# Side-chain replacements in a nanobody against a Polyporales nucleotidyl transferase domain protein

Target, a polymerase nucleotidyl transferase domain-containing protein: MTRSPTYAEICEVADKAVSIFSDNGYESCLFGSTACALYGVSRCPNDVDLVVLVDEDTEYLKRLLTEENENFYLVRSRNRNANYEVLWYELPPTRRGGSRECKVDILIPGGDLGIPDIPHSYIKRRNGLPVIPPLPLLLMKLQGWTDHRNSSRRDFQEKQYVDVEDIEEMLTIVCNTGTHINSRSLTWLPDDFVSAAQEHVYEYVEEFPQSAMEWEALGFESQELPPKVYKRNPSQKVPITDRRTQLPHGNM

Starting nanobody: QVQLVESGGGSVQPGGSLRLSCVVSGYTSGIYPIGWFRQVPGKGLEWVSGIFISSGSTYYADSVKGRFTISQDNAKNTVYLQMNSLKPEDTAMYYCAAKDTGDSGYYVTDYWGKGTQVTVSS

In silico complex, binder last:
């Protein structure tokens, strides 16, 4: 048994968290690498990524889990000025008695990630677990790739290469569902979210032109129109500020 | 193993036509996209057109829409790119590429042909 969680352990931890929230009247769904794995992405996640569909303090939500199950525990951030704690789940030890743990990321809609608020009727289920719909999940992975790639922190920049592996597999999976960005089941997505995704698709296809037809099949333009005579002004770019450094967990 | 062989390139005057072929062997998945790409020396790779073999759905880059037509002949395991109204800017090495999802349906591997040269000159 390795120190990293197994896929079965990830699903078990996710189920325990989801069940506790449900018993307390909160709806939640999996996102990030956890959700990707549930859709069939080959990489096993190291963390459980969960969004709780409520306007509530995430620190309160983490404490709720620790109160309901003793295997959930909080660890103070190494930054003493930080106003958050990191949530962990204690796993069975290795055969040699080494400790094992799984990080649990708890988020809410909105915030710096811009997580869309998902209507109950559109939450999907995989392996009995509630999961963000696959096209929004892919678009959030794409946003994550863009953010990592443009980050001022090298450790975040290194994550872009794992993001590409996940995106390549998610593109195939999502295309297999026959979904499209203009599908009636996706009209709840905010216009800003979809517009930002279109910009991220342009950047991604410029780097990975082999992906172009899959994005087209999902309803996105793969290639930006030629620049106007007066070209877009580079000074209109968002300043290089790594919004990922504001996330308590640093993963997506 | 998936193998791709392009043919049909050549030299043509502006306004002329060429038909490229991509013969595919070893491809067995049901949603296996096949695309055409082109590259001018010293420039980046540009996607041109693609087809999803299972659905028959076709897609085109804006630069070729209305001039190029992608099609398939499943009996011959061949994908065609009919290129009409050719322009000097269409001059490039043309590659056929395919995506194989493997037996699991989520493992992804890209396969590329060796390319065929298209030259459009006045």
């Amino acid at each position: 048994m390795t120190r990293s969680p197994t896929y079965a352990e990830i699903c078990e931890v996710a189920d325990k968290a989801v069940s506790i929230f449900s018993d307390n009247g909160y709806e939640s769904c999996l996102f990030g690498s956890t959700a990707c794995a549930l859709y069939g992405v080959s990489r096993c996640p190291n963390d459980v990524d969960l969004v709780v569909l409520v306007d509530e303090d995430t620190e309160y939500l983490k404490r709720l889990l620790t109160e309901e199950n003793e295997n959930f525990y909080l660890v103070r951030s190494r930054n003493r000025n930080a106003n958050y704690e990191v949530l962990w789940y204690e796993l069975p030890p290795t055969r040699r008695g080494g400790s094992r743990e799984c990080k649990v990321d708890i988020l809410i809609p909105g915030g710096d990630l811009g997580i869309p608020d998902i209507p109950h009727s559109y939450i999907k289920r995989r392996n009995g677990l509630p999961v963000i719909p696959p096209l929004p999940l892919l678009l959030m992975k794409l946003q994550g790739w863009t953010d990592h790639r443009n980050s001022s922190r090298r450790d975040f920049q290194e994550k872009q290469y794992v993001d590409v592996e996940d995106i390549e597999e998610m593109l195939t999976i999502v295309c297999n569902t026959g979904t499209h960005i203009n599908s009636r089941s996706l009209t709840w997505l905010p216009d800003d979210f979809v517009s930002a995704a279109q910009e991220h698709v342009y950047e991604y296809v410029e780097e990975f032109p082999q992906s172009a037809m899959e994005w087209e099949a999902l309803g996105f333009e793969s290639q930006e129109l030629p620049p106007k005579v007066y070209k877009r002004n580079p000074s209109q770019k968002v300043p290089i500020t790594d919004r990922r450094t504001q996330l308590p967990h640093g993963n997506m | 193993q998936v193998q791709l062989v392009e043919s049909g390139g050549g030299s043509v005057q502006p306004g002329g036509s060429l038909r490229l072929s991509c013969v595919v062997s070893g491809y067995t998945s049901g949603i296996y996209p096949i695309g055409w790409f082109r590259q001018v020396p010293g420039k980046g790779l540009e996607w041109v057109s693609g087809i999803f073999i299972s659905s028959g759905s076709t897609y085109y880059a804006d630069s070729v829409k209305g001039r190029f037509t992608i099609s398939q002949d499943n009996a011959k395991n061949t994908v065609y790119l009919q290129m009409n109204s050719l322009k000097p800017e269409d001059t490039a090495m043309y590659y056929c590429a395919a995506k194989d999802t493997g037996d699991s349906g989520y493992y992804v591997t890209d396969y590329w042909g060796k390319g065929t040269q298209v030259t459009v000159s006045s």

The site is mostly helical, spanning target V164 to N176 and P209 to A217, with loop residues such as G40, S42 and Q223 alongside. It mixes many glutamates with nonpolar P209, M213 and A217. Nanobody numbering is sequential. Every structure and change in binding here is predicted, not measured.

## Step 1: S29→F

Binder S29, in CDR1, makes no lasting target contact. Judged against the running best, the variant's predicted hold is far looser. No reliable pose emerges, and the contacts do not explain why.

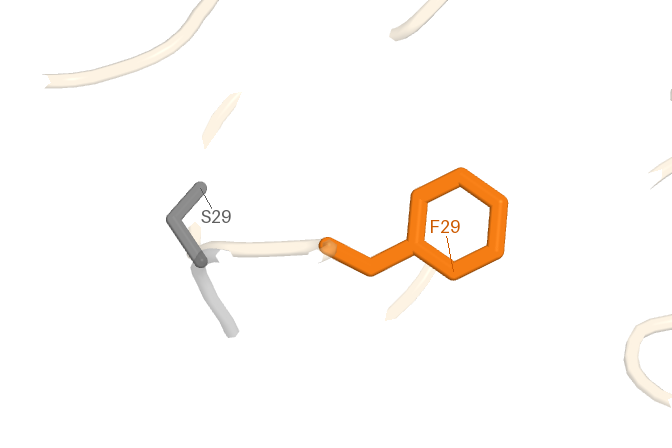
S29→F, with no target residue near enough to draw; close-ups show old side chains gray, new ones orange and target residues blue. Here and below, any dashes link polar atoms that lie close in one sampled model; the text goes by what most predictions agree on, which may be fewer bonds.

## Step 2: I31→L

Binder I31, in CDR1, rests against target N176. All told, the variant is predicted to bind about as before. Leucine loses that contact, which suggests it matters little. I31 stays.

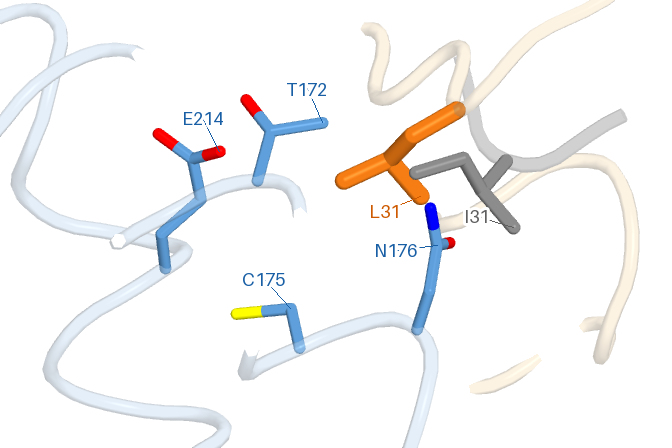
I31→L near target T172, C175 and N176.

## Step 3: I34→M

Binder I34, in CDR1, grazes target M213. Per the model, binding moves sharply downward, leaving no trustworthy pose. This position usually faces a nanobody's core, so methionine may disturb the loop's support.

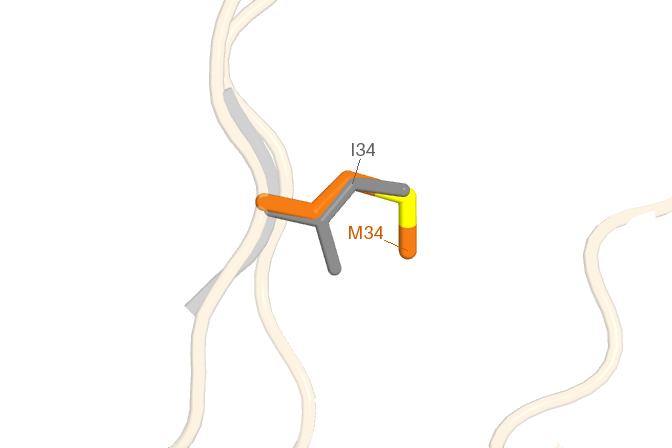
I34→M, with no target residue within drawing range.

## Step 4: I31→Q/Y59→S/Y106→N

Binder I31 meets target N176, Y59 in CDR2 lies against E216 and A217, and Y106 in CDR3 covers G40 and S42. The predicted effect is strongly unfavorable, and the binder cannot be placed reliably. Losing nonpolar surface is a plausible cause, though no replacement is isolated.

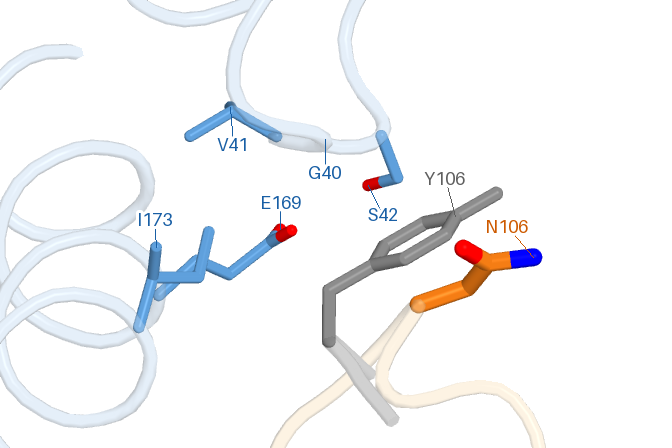
Y106→N near target G40, S42 and E169.

## Step 5: D110→N

Binder D110, in CDR3, brushes target Q210. The variant's predicted hold is firmer, and it becomes the running best. N110 hydrogen-bonds to target E168. Binder K99 gains hydrogen bonds to T172 and the E168 backbone, while binder Y32 settles against T172. Removing a negative charge probably eases the approach to this acidic helix.

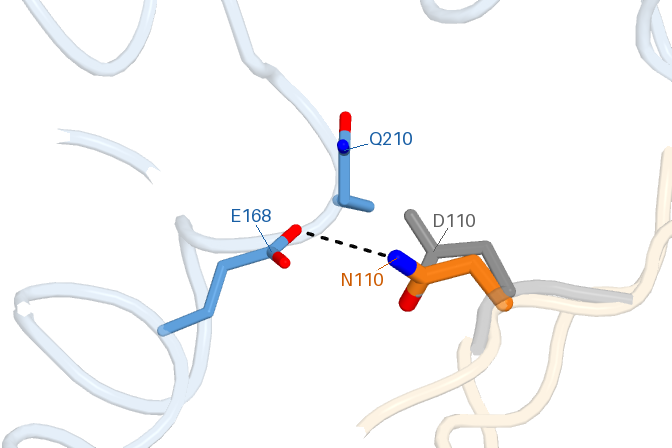
D110→N beside target E168 and Q210.

## Step 6: V108→Y

Binder V108, in CDR3, sits against target E169. All told, the variant is predicted to bind more weakly. The pose shifts, Y108 only skims E169 and T172, and binder K99 no longer lies against E214. With these neighbors, the ring seems to lack a good seat.

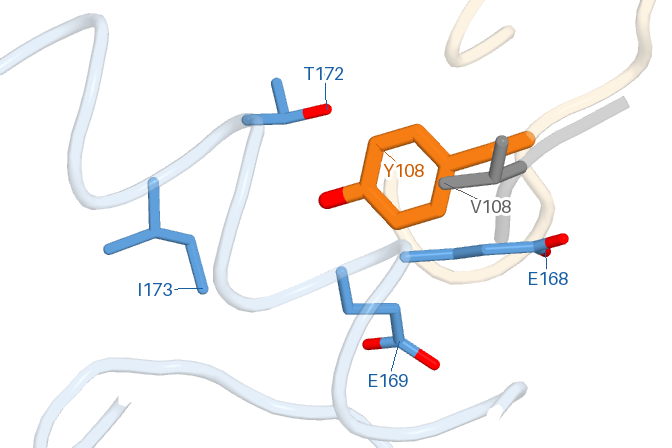
V108→Y near target E168, E169 and T172.

## Step 7: P33→A

Binder P33, in CDR1, contacts target M213. Per the model, binding moves upward, and alanine is carried forward. A33 keeps that contact in a shifted pose. Binder Y32 gains hydrogen bonds to T172 and E214, K99 trades those to E168 and T172 for the Q210 backbone, and V108 leaves E169. Removing proline's rigid ring may let CDR1 settle better.

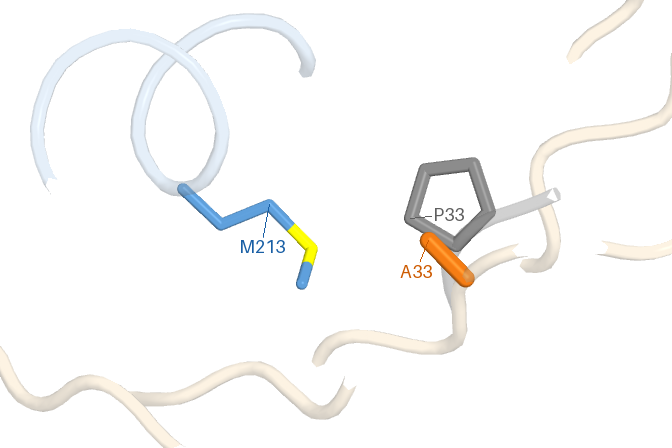
P33→A beside target M213.

## Step 8: F52→L/Y59→F/V108→A

In CDR2, binder F52 spans target M213, E214 and A217, and Y59 meets E216 and A217; V108 grazes E168 and T172. The computed effect is strongly unfavorable. L52 retains only M213, F59 adds M213, and A108 loses steady contact. Binder Y32 gains contact with E214, but A33 leaves M213 and K99 loses its Q210 bond. Reduced coverage by the smaller side chains may be responsible.

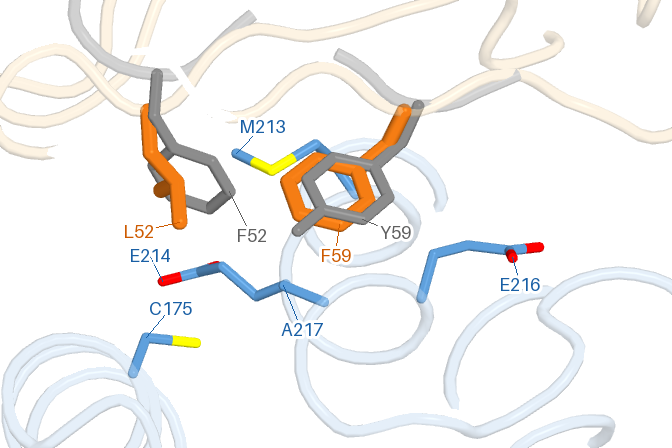
F52→L/Y59→F near target M213, E214, E216 and A217.

## Step 9: Y32→I/I34→W/Y106→W

Binder Y32 hydrogen-bonds to target T172 and E214, I34 skims M213, and Y106 rests on S42. Against the running best, the predicted hold is far looser, with no dependable pose. Isoleucine cannot make tyrosine's side-chain hydrogen bonds, and either tryptophan could crowd its neighbors; these effects cannot be separated.

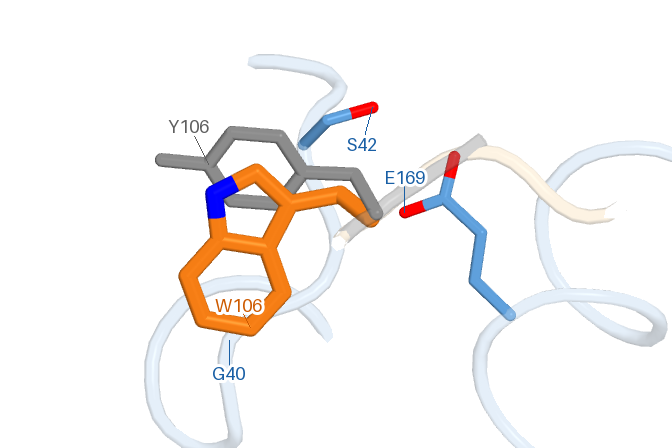
Y106→W near target G40, S42 and E169.

## Step 10: G50→M

Binder G50, in CDR2, lightly touches target M213. The variant is predicted to bind far more weakly, and its placement is uncertain. Glycine probably leaves room that the target's methionine needs.

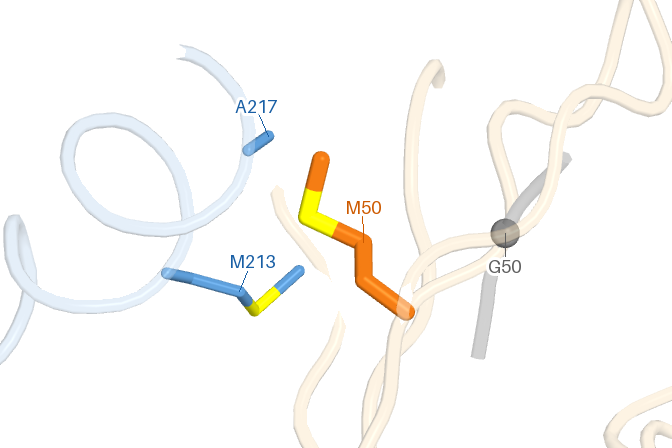
G50→M near target M213 and A217.

## Step 11: G50→Y/F52→W/K99→G

Binder G50 borders target M213, and F52 covers M213, E214 and A217. K99, in CDR3, forms a salt bridge with E214 and a hydrogen bond to the Q210 backbone. Modelled binding moves steeply downward, without a credible pose. Crowding around M213, loss of the positive charge, or both could be at work.

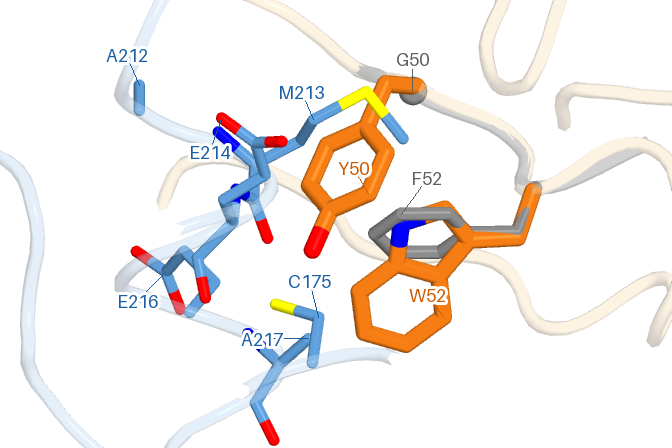
G50→Y/F52→W near target M213, E214 and A217.

## Step 12: G50→I

Binder G50 again starts just within reach of target M213. The predicted effect is strongly unfavorable, and no reliable complex forms in the model. Branched isoleucine fares like flexible methionine, which points to a lack of space.

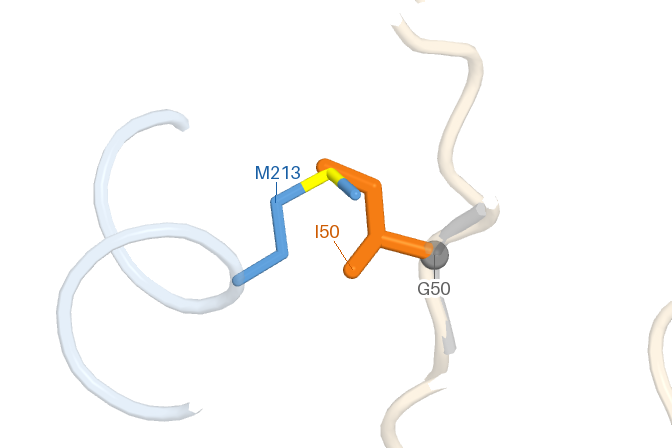
G50→I beside target M213.

## Step 13: K99→Y

Binder K99 pairs with target E214 and bonds to the Q210 backbone. The variant's predicted hold is far looser, with the pose unresolved. Tyrosine, like glycine earlier, cannot form the salt bridge, so the charge likely matters.

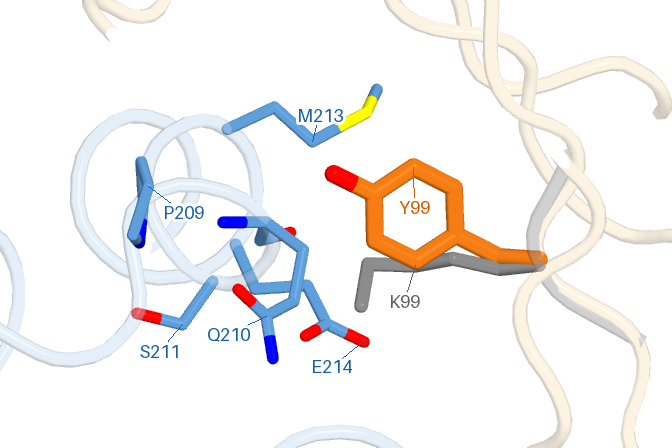
K99→Y near target Q210, M213 and E214.

## Step 14: A33→S

Binder A33 lies against target M213. All told, the variant is predicted to bind more strongly and becomes the running best. S33 only grazes M213, while binder Y32, Y59 and V108 close onto E214, M213 and E168, respectively. The Y32–T172 and K99–Q210 hydrogen bonds disappear. Serine's own contacts do not explain the gain; it may help its neighbors settle.

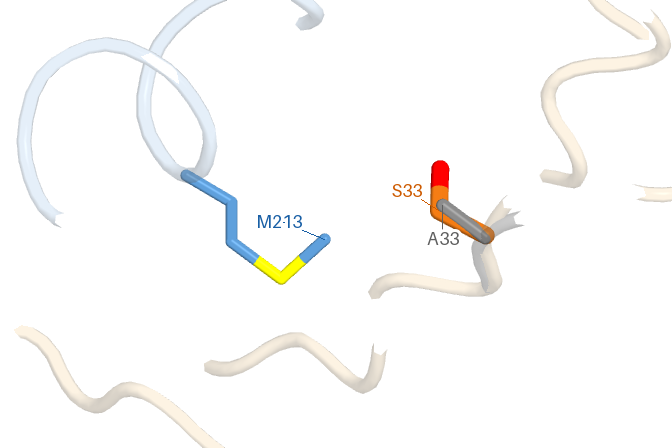
A33→S beside target M213.

## Step 15: Y106→I/V108→Y/N110→Y

In CDR3, binder Y106 rests on target S42, V108 meets E168, and N110 brushes E168 and Q210. Per the model, binding moves upward, and all three replacements are kept.

In a shifted pose, I106 still meets S42. Y108 lies along E165, E168 and E169 and hydrogen-bonds to E165, while Y110 bonds to E168 and leans on Q210. Binder K99 adds a salt bridge to E168 and regains its bonds to T172 and the E168 backbone. Tyrosines plausibly suit glutamates by covering their carbon chains while donating hydrogen bonds. No replacement earns individual credit, and since V108→Y alone lowered predicted binding, its value seems to depend on context.

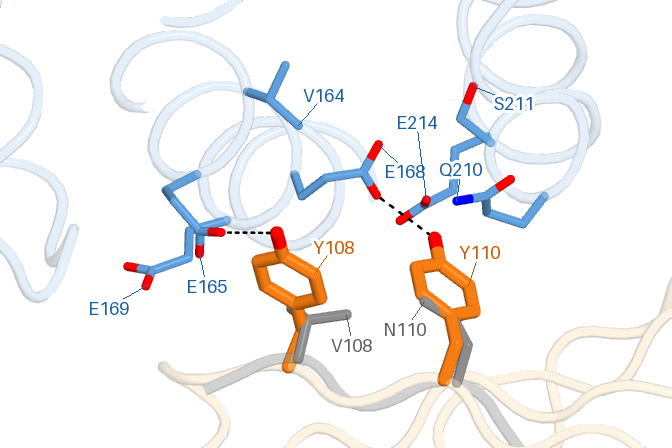
V108→Y/N110→Y near target E165, E168, E169 and Q210.

## The final design

The best design overall carries P33→S/Y106→I/V108→Y/D110→Y. It is predicted to bind far better than the start, with a confidently modelled interface.

Final sequence: QVQLVESGGGSVQPGGSLRLSCVVSGYTSGIYSIGWFRQVPGKGLEWVSGIFISSGSTYYADSVKGRFTISQDNAKNTVYLQMNSLKPEDTAMYYCAAKDTGDSGIYYTYYWGKGTQVTVSS

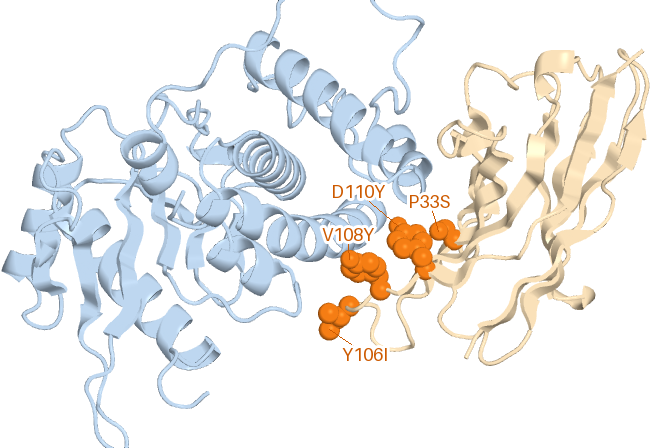
The final complex, with the target pale blue, the binder pale orange and side chains that differ from the start as orange spheres.

## What this target wants

Against the target's glutamates, the predictions favor a positive charge and neutral hydrogen-bond donors. Binder K99 bridges E168 and E214, Y32 bonds to E214, and Y108 and Y110, adopted together with I106, reach E165 and E168.

Around target M213 and A217, they favor binder aromatics W47, F52 and Y59, with glycine at 50 and a small residue at 33. Binder I106 and Y107 cover S42, while framework F37, L45 and W112 cover P209 and Q210, though these framework residues, W47 and Y107 were never varied.

The predictions argue against a negative charge at binder 110, bulk at 50, losing K99, and tyrosine at 108 in isolation. Phenylalanine at 29 and methionine at 34 are also disfavored, despite little or no target contact at those positions.